Client: The target is a C2 domain-containing protein from an even-toed ungulate, perhaps just one domain of it: MELERKRRGEKFADKKPKVQLAISYKDAKLTILVKHMKNIHLPDGSAPSAHVEFYLLPYPSEARRRKTKSVPKCTDPTYNEIVVYDEVTELQGHVLMLIVKSKTTFVGAINIQLCSVTLNEEKWYPLGNSII

The starting binder is a nanobody, numbered sequentially along its chain: QVQLVESGGGLVQAGGSLRLSCAASRSTISDYFMGWYRQAPGKQRELVADIDIKGITSYADSVKGRFTIARDNAKNTAYLQMNSLKPEDTAVYYCNAIRIAGGYENLWGQGTQVTVSS

Modelled complex:
């Protein structure tokens, strides 16, 4: 039973939307490499024209919002681009809020505790299906 | 500035194997995320496989279990071992190198052709 749950969880994880990032931090500069996403869909199941938005908590403001380019009609887009936050004097207590949208339509999101990140390592992060 | 040169492409029968190499010059790859991409005629360039600076890998679903990416920092080279090749693997294969620590770089090789005949 445990093995079957693990196998089913792996199947669902393979179908779940996710984003691949690498995060670097040096000299008060936080750099997020946004590489790829997998299995992202609009609520109706169609392929989104997705971009990624970032906020750095606890101080979310529009001046601190960062965005990637949009990739048209793709469920597995490639970005390979960076977003940068300067003057981040420590990682402790900061949360990176990541929101995937297609135009104004929500696609997925995740909050990442920066103190728990292994820096300079590629990692796939699961995207929440909704913030309901 | 790092320069990337791909090699090892060619014509191969379906079910065959090839090993692609991406040799870097003028600097080491130890600080670079390495990746292989491919582009078939009339299609967009797509991810095949990538490997981070610590050796963690990821693969496109279409190649999992058939292709293996590796890096050899001592030889300044990344590899793509391609097994059980299919005609749909036919494409130009490109090497990519990305650095984010100590300055952002995103570098591409010129590509090597892989043709898989039935």
């Amino acid at each position: 039973m445990e093995l079957e749950r693990k196998r089913r969880g792996e199947k669902f994880a393979d179908k779940k939307p996710k984003v691949q990032l690498a995060i670097s931090y040096k000299d008060a500069k936080l750099t997020i490499l946004v590489k790829h996403m997998k299995n992202i869909h609009l609520p109706d199941g169609s392929a989104p024209s997705a971009h990624v938005e970032f906020y750095l908590l606890p101080y979310p403001s529009e001046a601190r919002r960062r965005k990637t380019k949009s990739v048209p009609k793709c469920t597995d887009p490639t970005y390979n681009e960076i977003v940068v936050y300067d003057e981040v004097t420590e990682l402790q207590g900061h949360v990176l809020m990541l929101i995937v949208k297609s135009k104004t339509t929500f696609v997925g999101a995740i909050n990442i505790q920066l103190c728990s990140v292994t820096l300079n390592e590629e990692k796939w992060y699961p995207l929440g299906n909704s913030i309901i | 500035q790092v320069q990337l040169v791909e090699s090892g492409g060619g014509l191969v029968q379906a079910g065959g194997s090839l090993r692609l190499s991406c040799a870097a010059s003028r600097s080491t790859i130890s600080d670079y995320f390495m990746g292989w991409y491919r582009q078939a005629p009339g299609k967009q360039r797509e991810l095949v496989a990538d490997i981070d600076i610590k050796g963690i890998t990821s693969y496109a679903d279409s190649v999992k279990g058939r292709f293996t990416i590796a890096r050899d920092n001592a030889k300044n080279t990344a590899y793509l071992q391609m097994n059980s090749l299919k005609p749909e693997d036919t494409a130009v294969y490109y090497c990519n190198a990305i650095r984010i620590a100590g300055g952002y770089e995103n570098l591409w090789g010129q590509g090597t052709q892989v043709t898989v005949s039935s």

Where do they meet?

Consultant: On a target surface built from strands, including Q20, A22, L33, K35, H36, K38, N80, I82 and W124, and the loop from T118 to E122. Every structure here is computed, and every verdict on binding comes from a prediction about the interface, with nothing measured.

Client: Does F33->L, in CDR1, make the nanobody a better binder?

Consultant: No, it is predicted to be far worse. The binder's F33 rests against the target's A22, N120 and E122, and with leucine no reliable complex emerges. A smaller, branched side chain probably cannot cover that surface as a flat ring does.

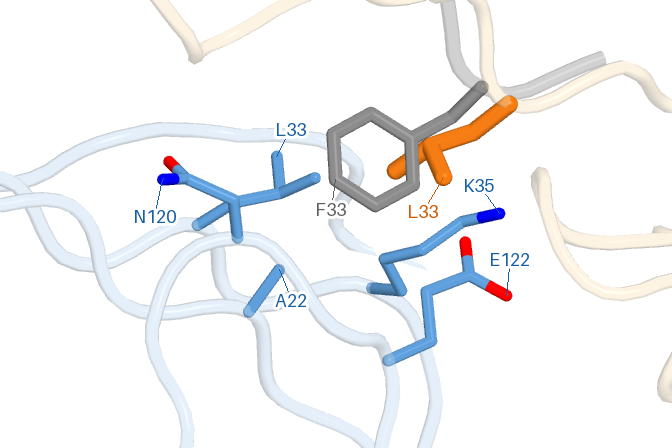
F33->L beside target A22, L33, N120 and E122, with the old side chain gray, the new one orange and target residues blue. These views use one predicted model apiece and draw its polar contacts as dashes; a bond that most other predictions lack is treated as absent in the text.

Client: Is binding better after D50->N in CDR2, or not?

Consultant: Not better; the prediction is about the same, so D50 stays. Aspartate hydrogen-bonds to the target's Q20 and H36 but sits near the similarly charged E122. Asparagine keeps the Q20 bond, loses the H36 bond and lies against E122 without repulsion. With neighbouring contacts also shifting, gains and losses may cancel.

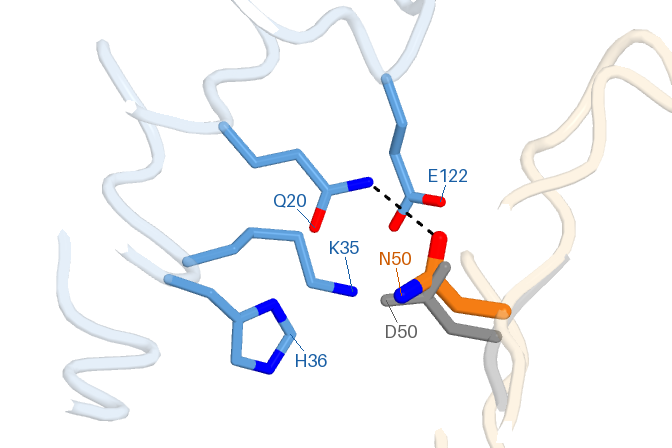
D50->N with target Q20, K35, H36 and E122.

Client: Is binding worse or better with N106->I in CDR3?

Consultant: Far worse, by prediction. N106 only grazes the target's N80, yet isoleucine leaves the nanobody with no dependable placement. So light a contact does not explain the loss.

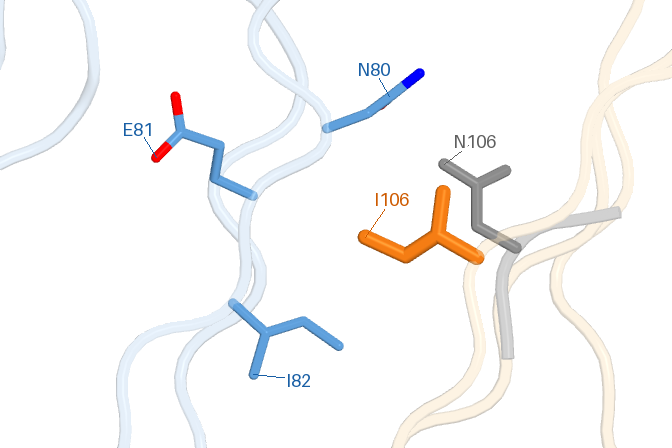
N106->I with target N80, E81 and I82.

Client: Does I98->P, also in CDR3, make a better binder?

Consultant: No, a much worse one in the model, with no trustworthy pose. I98 lies against the target's L33 and N80. Proline has less reach and no backbone NH, so it may both remove packing and distort the base of the loop.

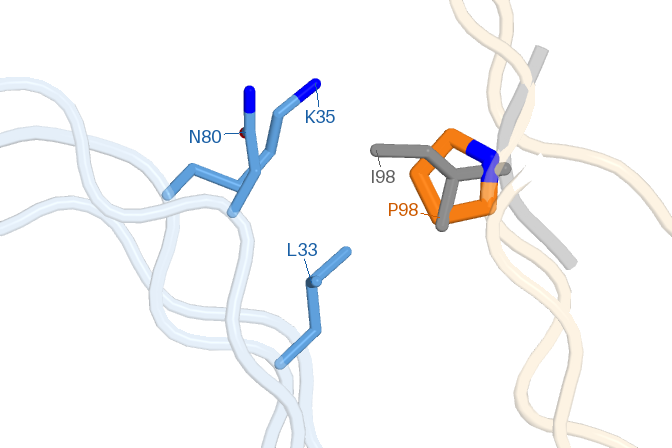
I98->P with target L33, K35 and N80.

Client: Is binding better after Y104->T in the same loop, or not?

Consultant: It is predicted to be far worse. Y104 leans on the target's I82 and hydrogen-bonds to the backbone of N80, while the threonine variant finds no convincing fit. Threonine has a hydroxyl too, but is probably too short for either role.

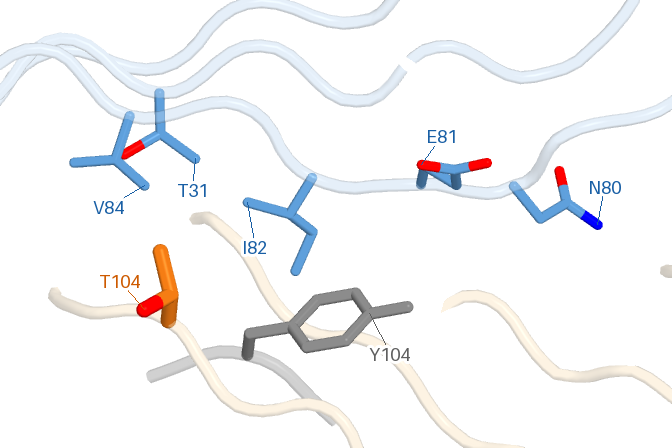
Y104->T with target N80, E81 and I82.

Client: Is it worse or better with Y104->F?

Consultant: Better, as predicted, and this becomes the best design so far. Phenylalanine gives up the bond to the target's N80 but stays against I82, suggesting that the nonpolar ring is what counts. Elsewhere, the binder's D52 is no longer close to the target's like-charged E121, while binder F33 and I100 lose some packing, so the gain may not be purely local.

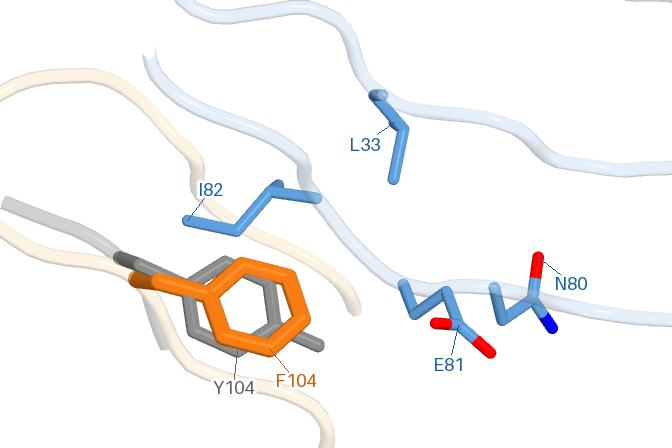
Y104->F with target L33, N80, E81 and I82.

Client: Keeping F104, does I56->Y in CDR2 improve the binder?

Consultant: No, predicted binding is worse. I56 sits against the target's E121, whereas tyrosine leaves it and only brushes E122 and W124. The binder's F33 regains target N120, but its D52 is again near E121. The larger ring seems to add bulk without finding a snug seat.

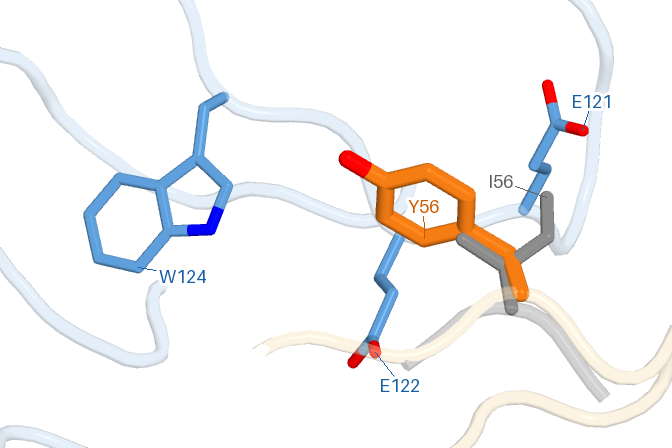
I56->Y with target E121, E122 and W124.

Client: Is binding better after F104->H, or not?

Consultant: Not better; it is expected to be much worse. The phenylalanine covers the target's I82, and with histidine the docking becomes uncertain. A smaller, polar ring is presumably a poor partner for isoleucine.

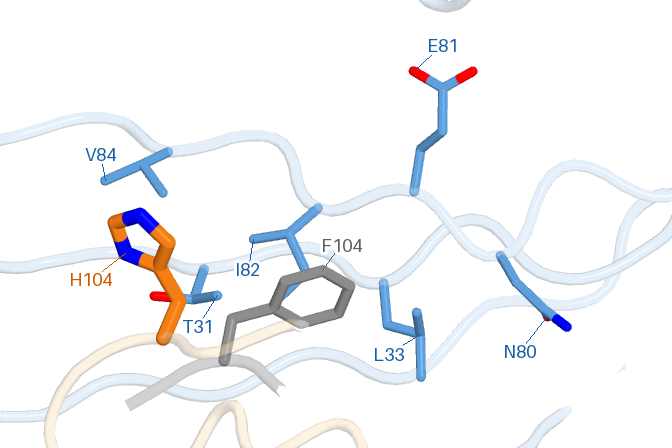
F104->H with target L33, N80, I82 and V84.

Client: Is it worse or better with D52->Q in CDR2?

Consultant: Far worse in the prediction, with no reliable complex. D52 lies against the target's E122 and hydrogen-bonds to its backbone, despite their shared negative charge. Glutamine removes that charge but is longer, which may spoil the geometry of the bond.

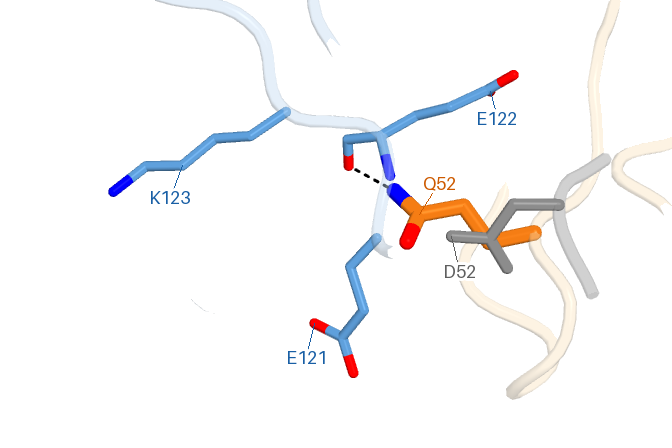
D52->Q with target E121, E122 and K123.

Client: Does D50->S make it a better binder?

Consultant: No, the model makes it far worse and cannot place it with confidence. In the best design so far, D50 hydrogen-bonds to the target's Q20 and H36 and forms a salt bridge with K35. Since asparagine was tolerated in the starting design, serine's shorter reach may matter more than its lack of charge.

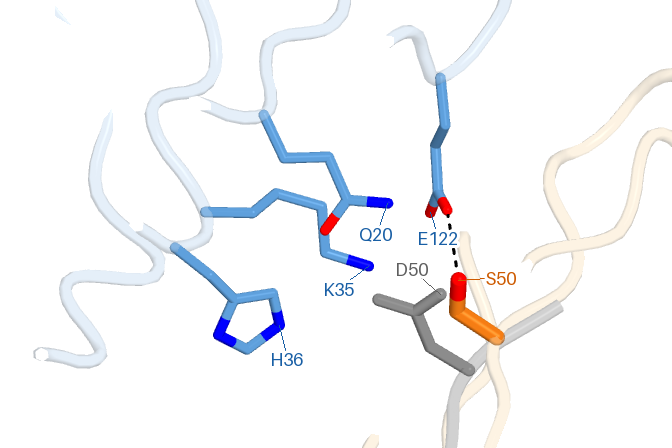
D50->S with target Q20, K35, H36 and E122.

Client: Is binding better after F33->Y, or not?

Consultant: Better, the prediction says, so Y33 joins F104 in the best design so far. The binder's F33 had come to rest on the target's A22 and L33. Tyrosine keeps those, extends to N120 and E122, and hydrogen-bonds to the backbone of N120. Its hydroxyl appears to tie the ring's patch on the strands to the adjacent loop.

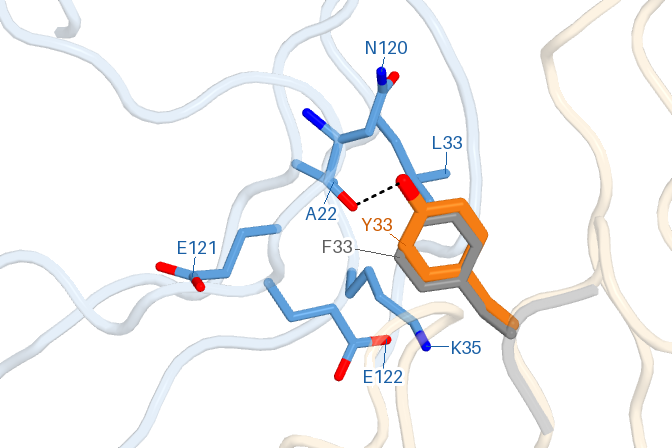
F33->Y with target A22, L33, N120 and E122.

Client: Is it worse or better with Y59->T in CDR2?

Consultant: Neither; predicted binding hardly changes, and Y59 stays. Its backbone hydrogen-bonds to the target's K38, which threonine only skims, and the binder's S58 also loses its bond to target Q20. Neither those bonds nor this ring seems essential.

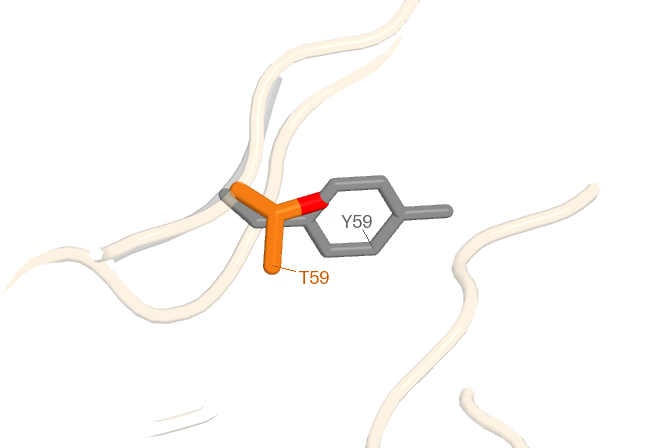
Y59->T, with no target residue near enough to be drawn.

Client: Does D50->G make a better binder?

Consultant: No, a far worse one by prediction, lacking any dependable pose. Glycine has no side chain to continue the hydrogen bond to the target's Q20 or the salt bridge with K35. As with serine, the likely problem is failing to reach that polar cluster.

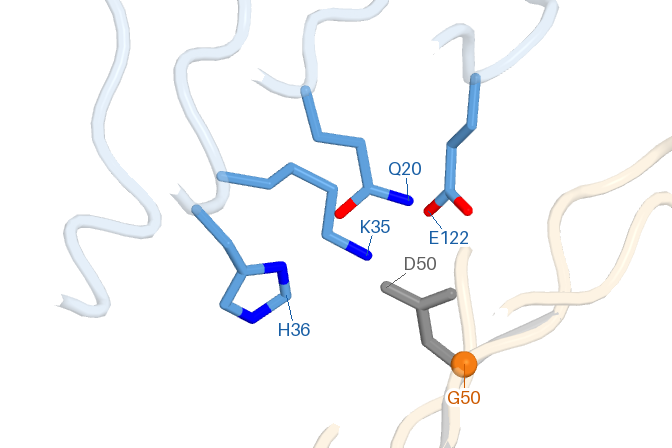
D50->G laid onto the earlier design's pose, with target Q20, K35, H36 and E122.

Client: Is binding better after S58->Y in CDR2, or not?

Consultant: It is computed to be much worse. Serine hydrogen-bonds to the target's Q20 and touches W124. Tyrosine keeps W124 but bonds to K38 instead, and the binder's Y59 loses its own bond to K38. Y59->T shed the same two original bonds harmlessly, so the ring's bulk is the likelier cause.

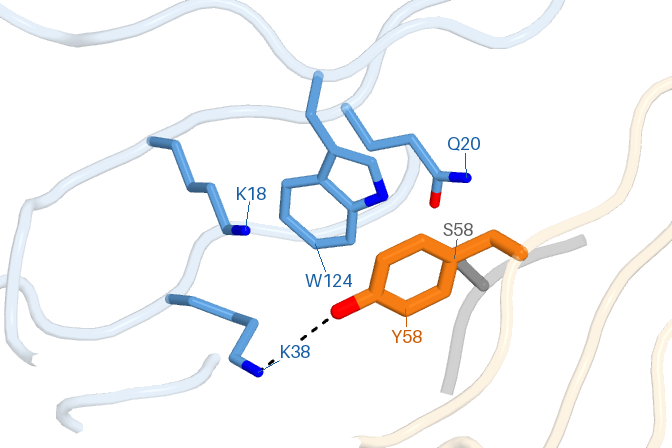
S58->Y with target K18, Q20, K38 and W124.

Client: Is it worse or better with Y33->Q?

Consultant: Far worse, as modelled, with no convincing complex. Glutamine can form hydrogen bonds, but lacks the broad face that tyrosine lays across the target's A22, L33, N120 and E122. Together with the leucine variant, this suggests the position needs an aromatic ring.

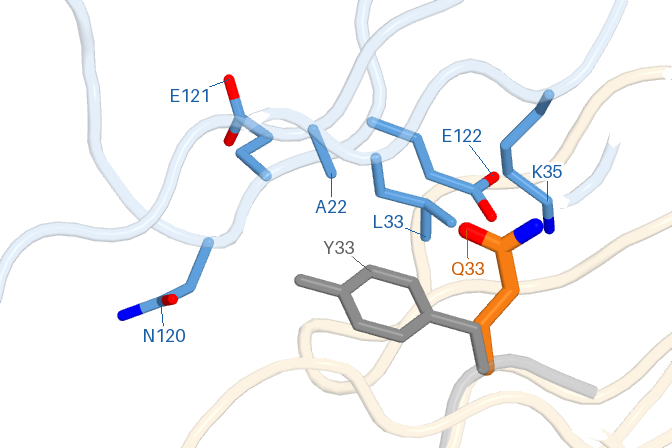
Y33->Q laid onto the earlier design's pose, with target A22, L33, N120 and E122.

Client: Does N106->D improve the binder?

Consultant: No, it is predicted to be far worse, and its placement is unreliable. N106 now hydrogen-bonds to the backbone of the target's N80. Neither aspartate nor isoleucine has a side-chain NH to donate, so the amide may matter, either for that bond or for the shape of CDR3.

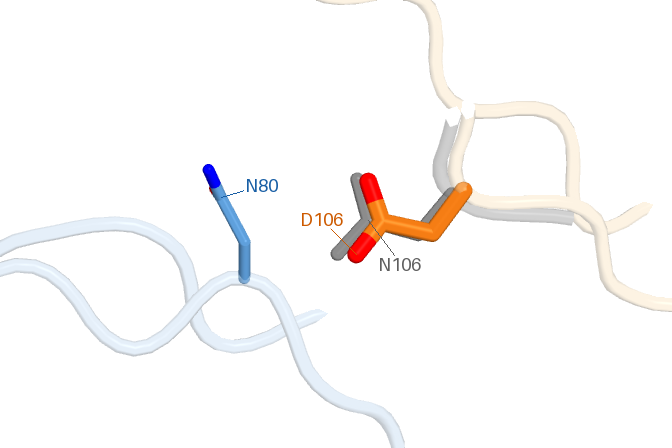
N106->D laid onto the earlier design's pose, with target N80.

Client: Is binding better after K54->L in CDR2, or not?

Consultant: Not better; the prediction is much worse, with no settled pose. K54 hydrogen-bonds to the backbone of the target's L119. Leucine's side chain cannot do that, and it removes a positive charge that may suit this acidic loop.

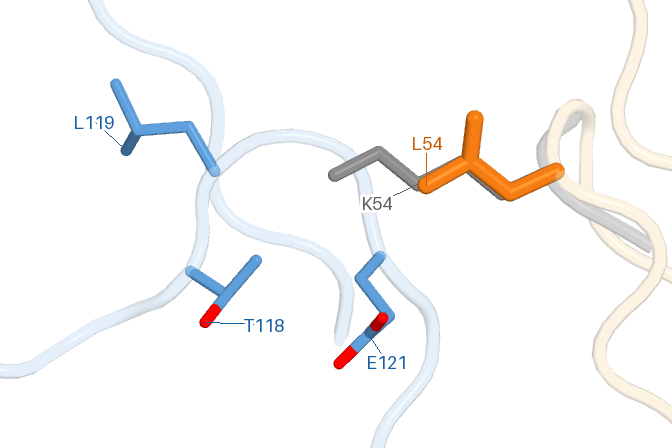
K54->L laid onto the earlier design's pose, with target T118, L119 and E121.

Client: Which design is best overall?

Consultant: The one carrying F33->Y/Y104->F, predicted to bind far better than the start, with a confidently modelled interface: QVQLVESGGGLVQAGGSLRLSCAASRSTISDYYMGWYRQAPGKQRELVADIDIKGITSYADSVKGRFTIARDNAKNTAYLQMNSLKPEDTAVYYCNAIRIAGGFENLWGQGTQVTVSS

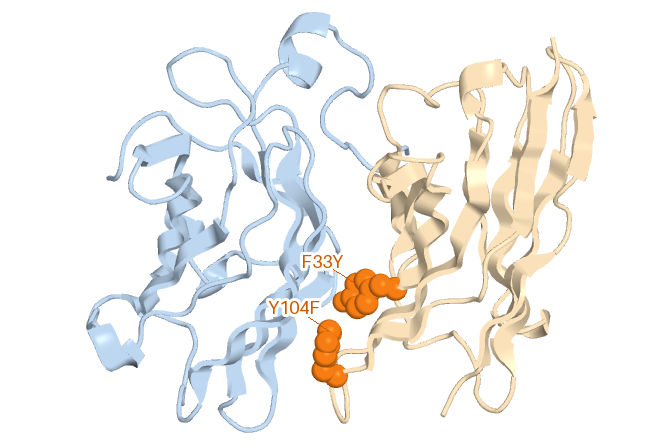
The whole final complex, target pale blue and binder pale orange, with side chains that differ from the start as orange spheres.

Client: So what does this target want from a binder?

Consultant: The predictions favor two aromatic rings with different jobs: tyrosine at binder position 33, spanning the target's A22 and L33 and bonding to the N120 backbone, and phenylalanine at 104 against the target's I82. They also favor the binder's I98 against target L33, and its I56 against target E121.

Around that packing, they favor polar groups of the right length. Binder position 50 suits aspartate, or asparagine in the starting design, reaching target Q20. The binder's D52, K54 and N106 bond to the target backbone at E122, L119 and N80, and their substitutions all fare badly. Position 59 is more forgiving.

They argue against a nonaromatic residue at binder position 33, threonine or histidine at 104, a shorter side chain at 50, proline at 98, and bulky tyrosine at 56 or 58.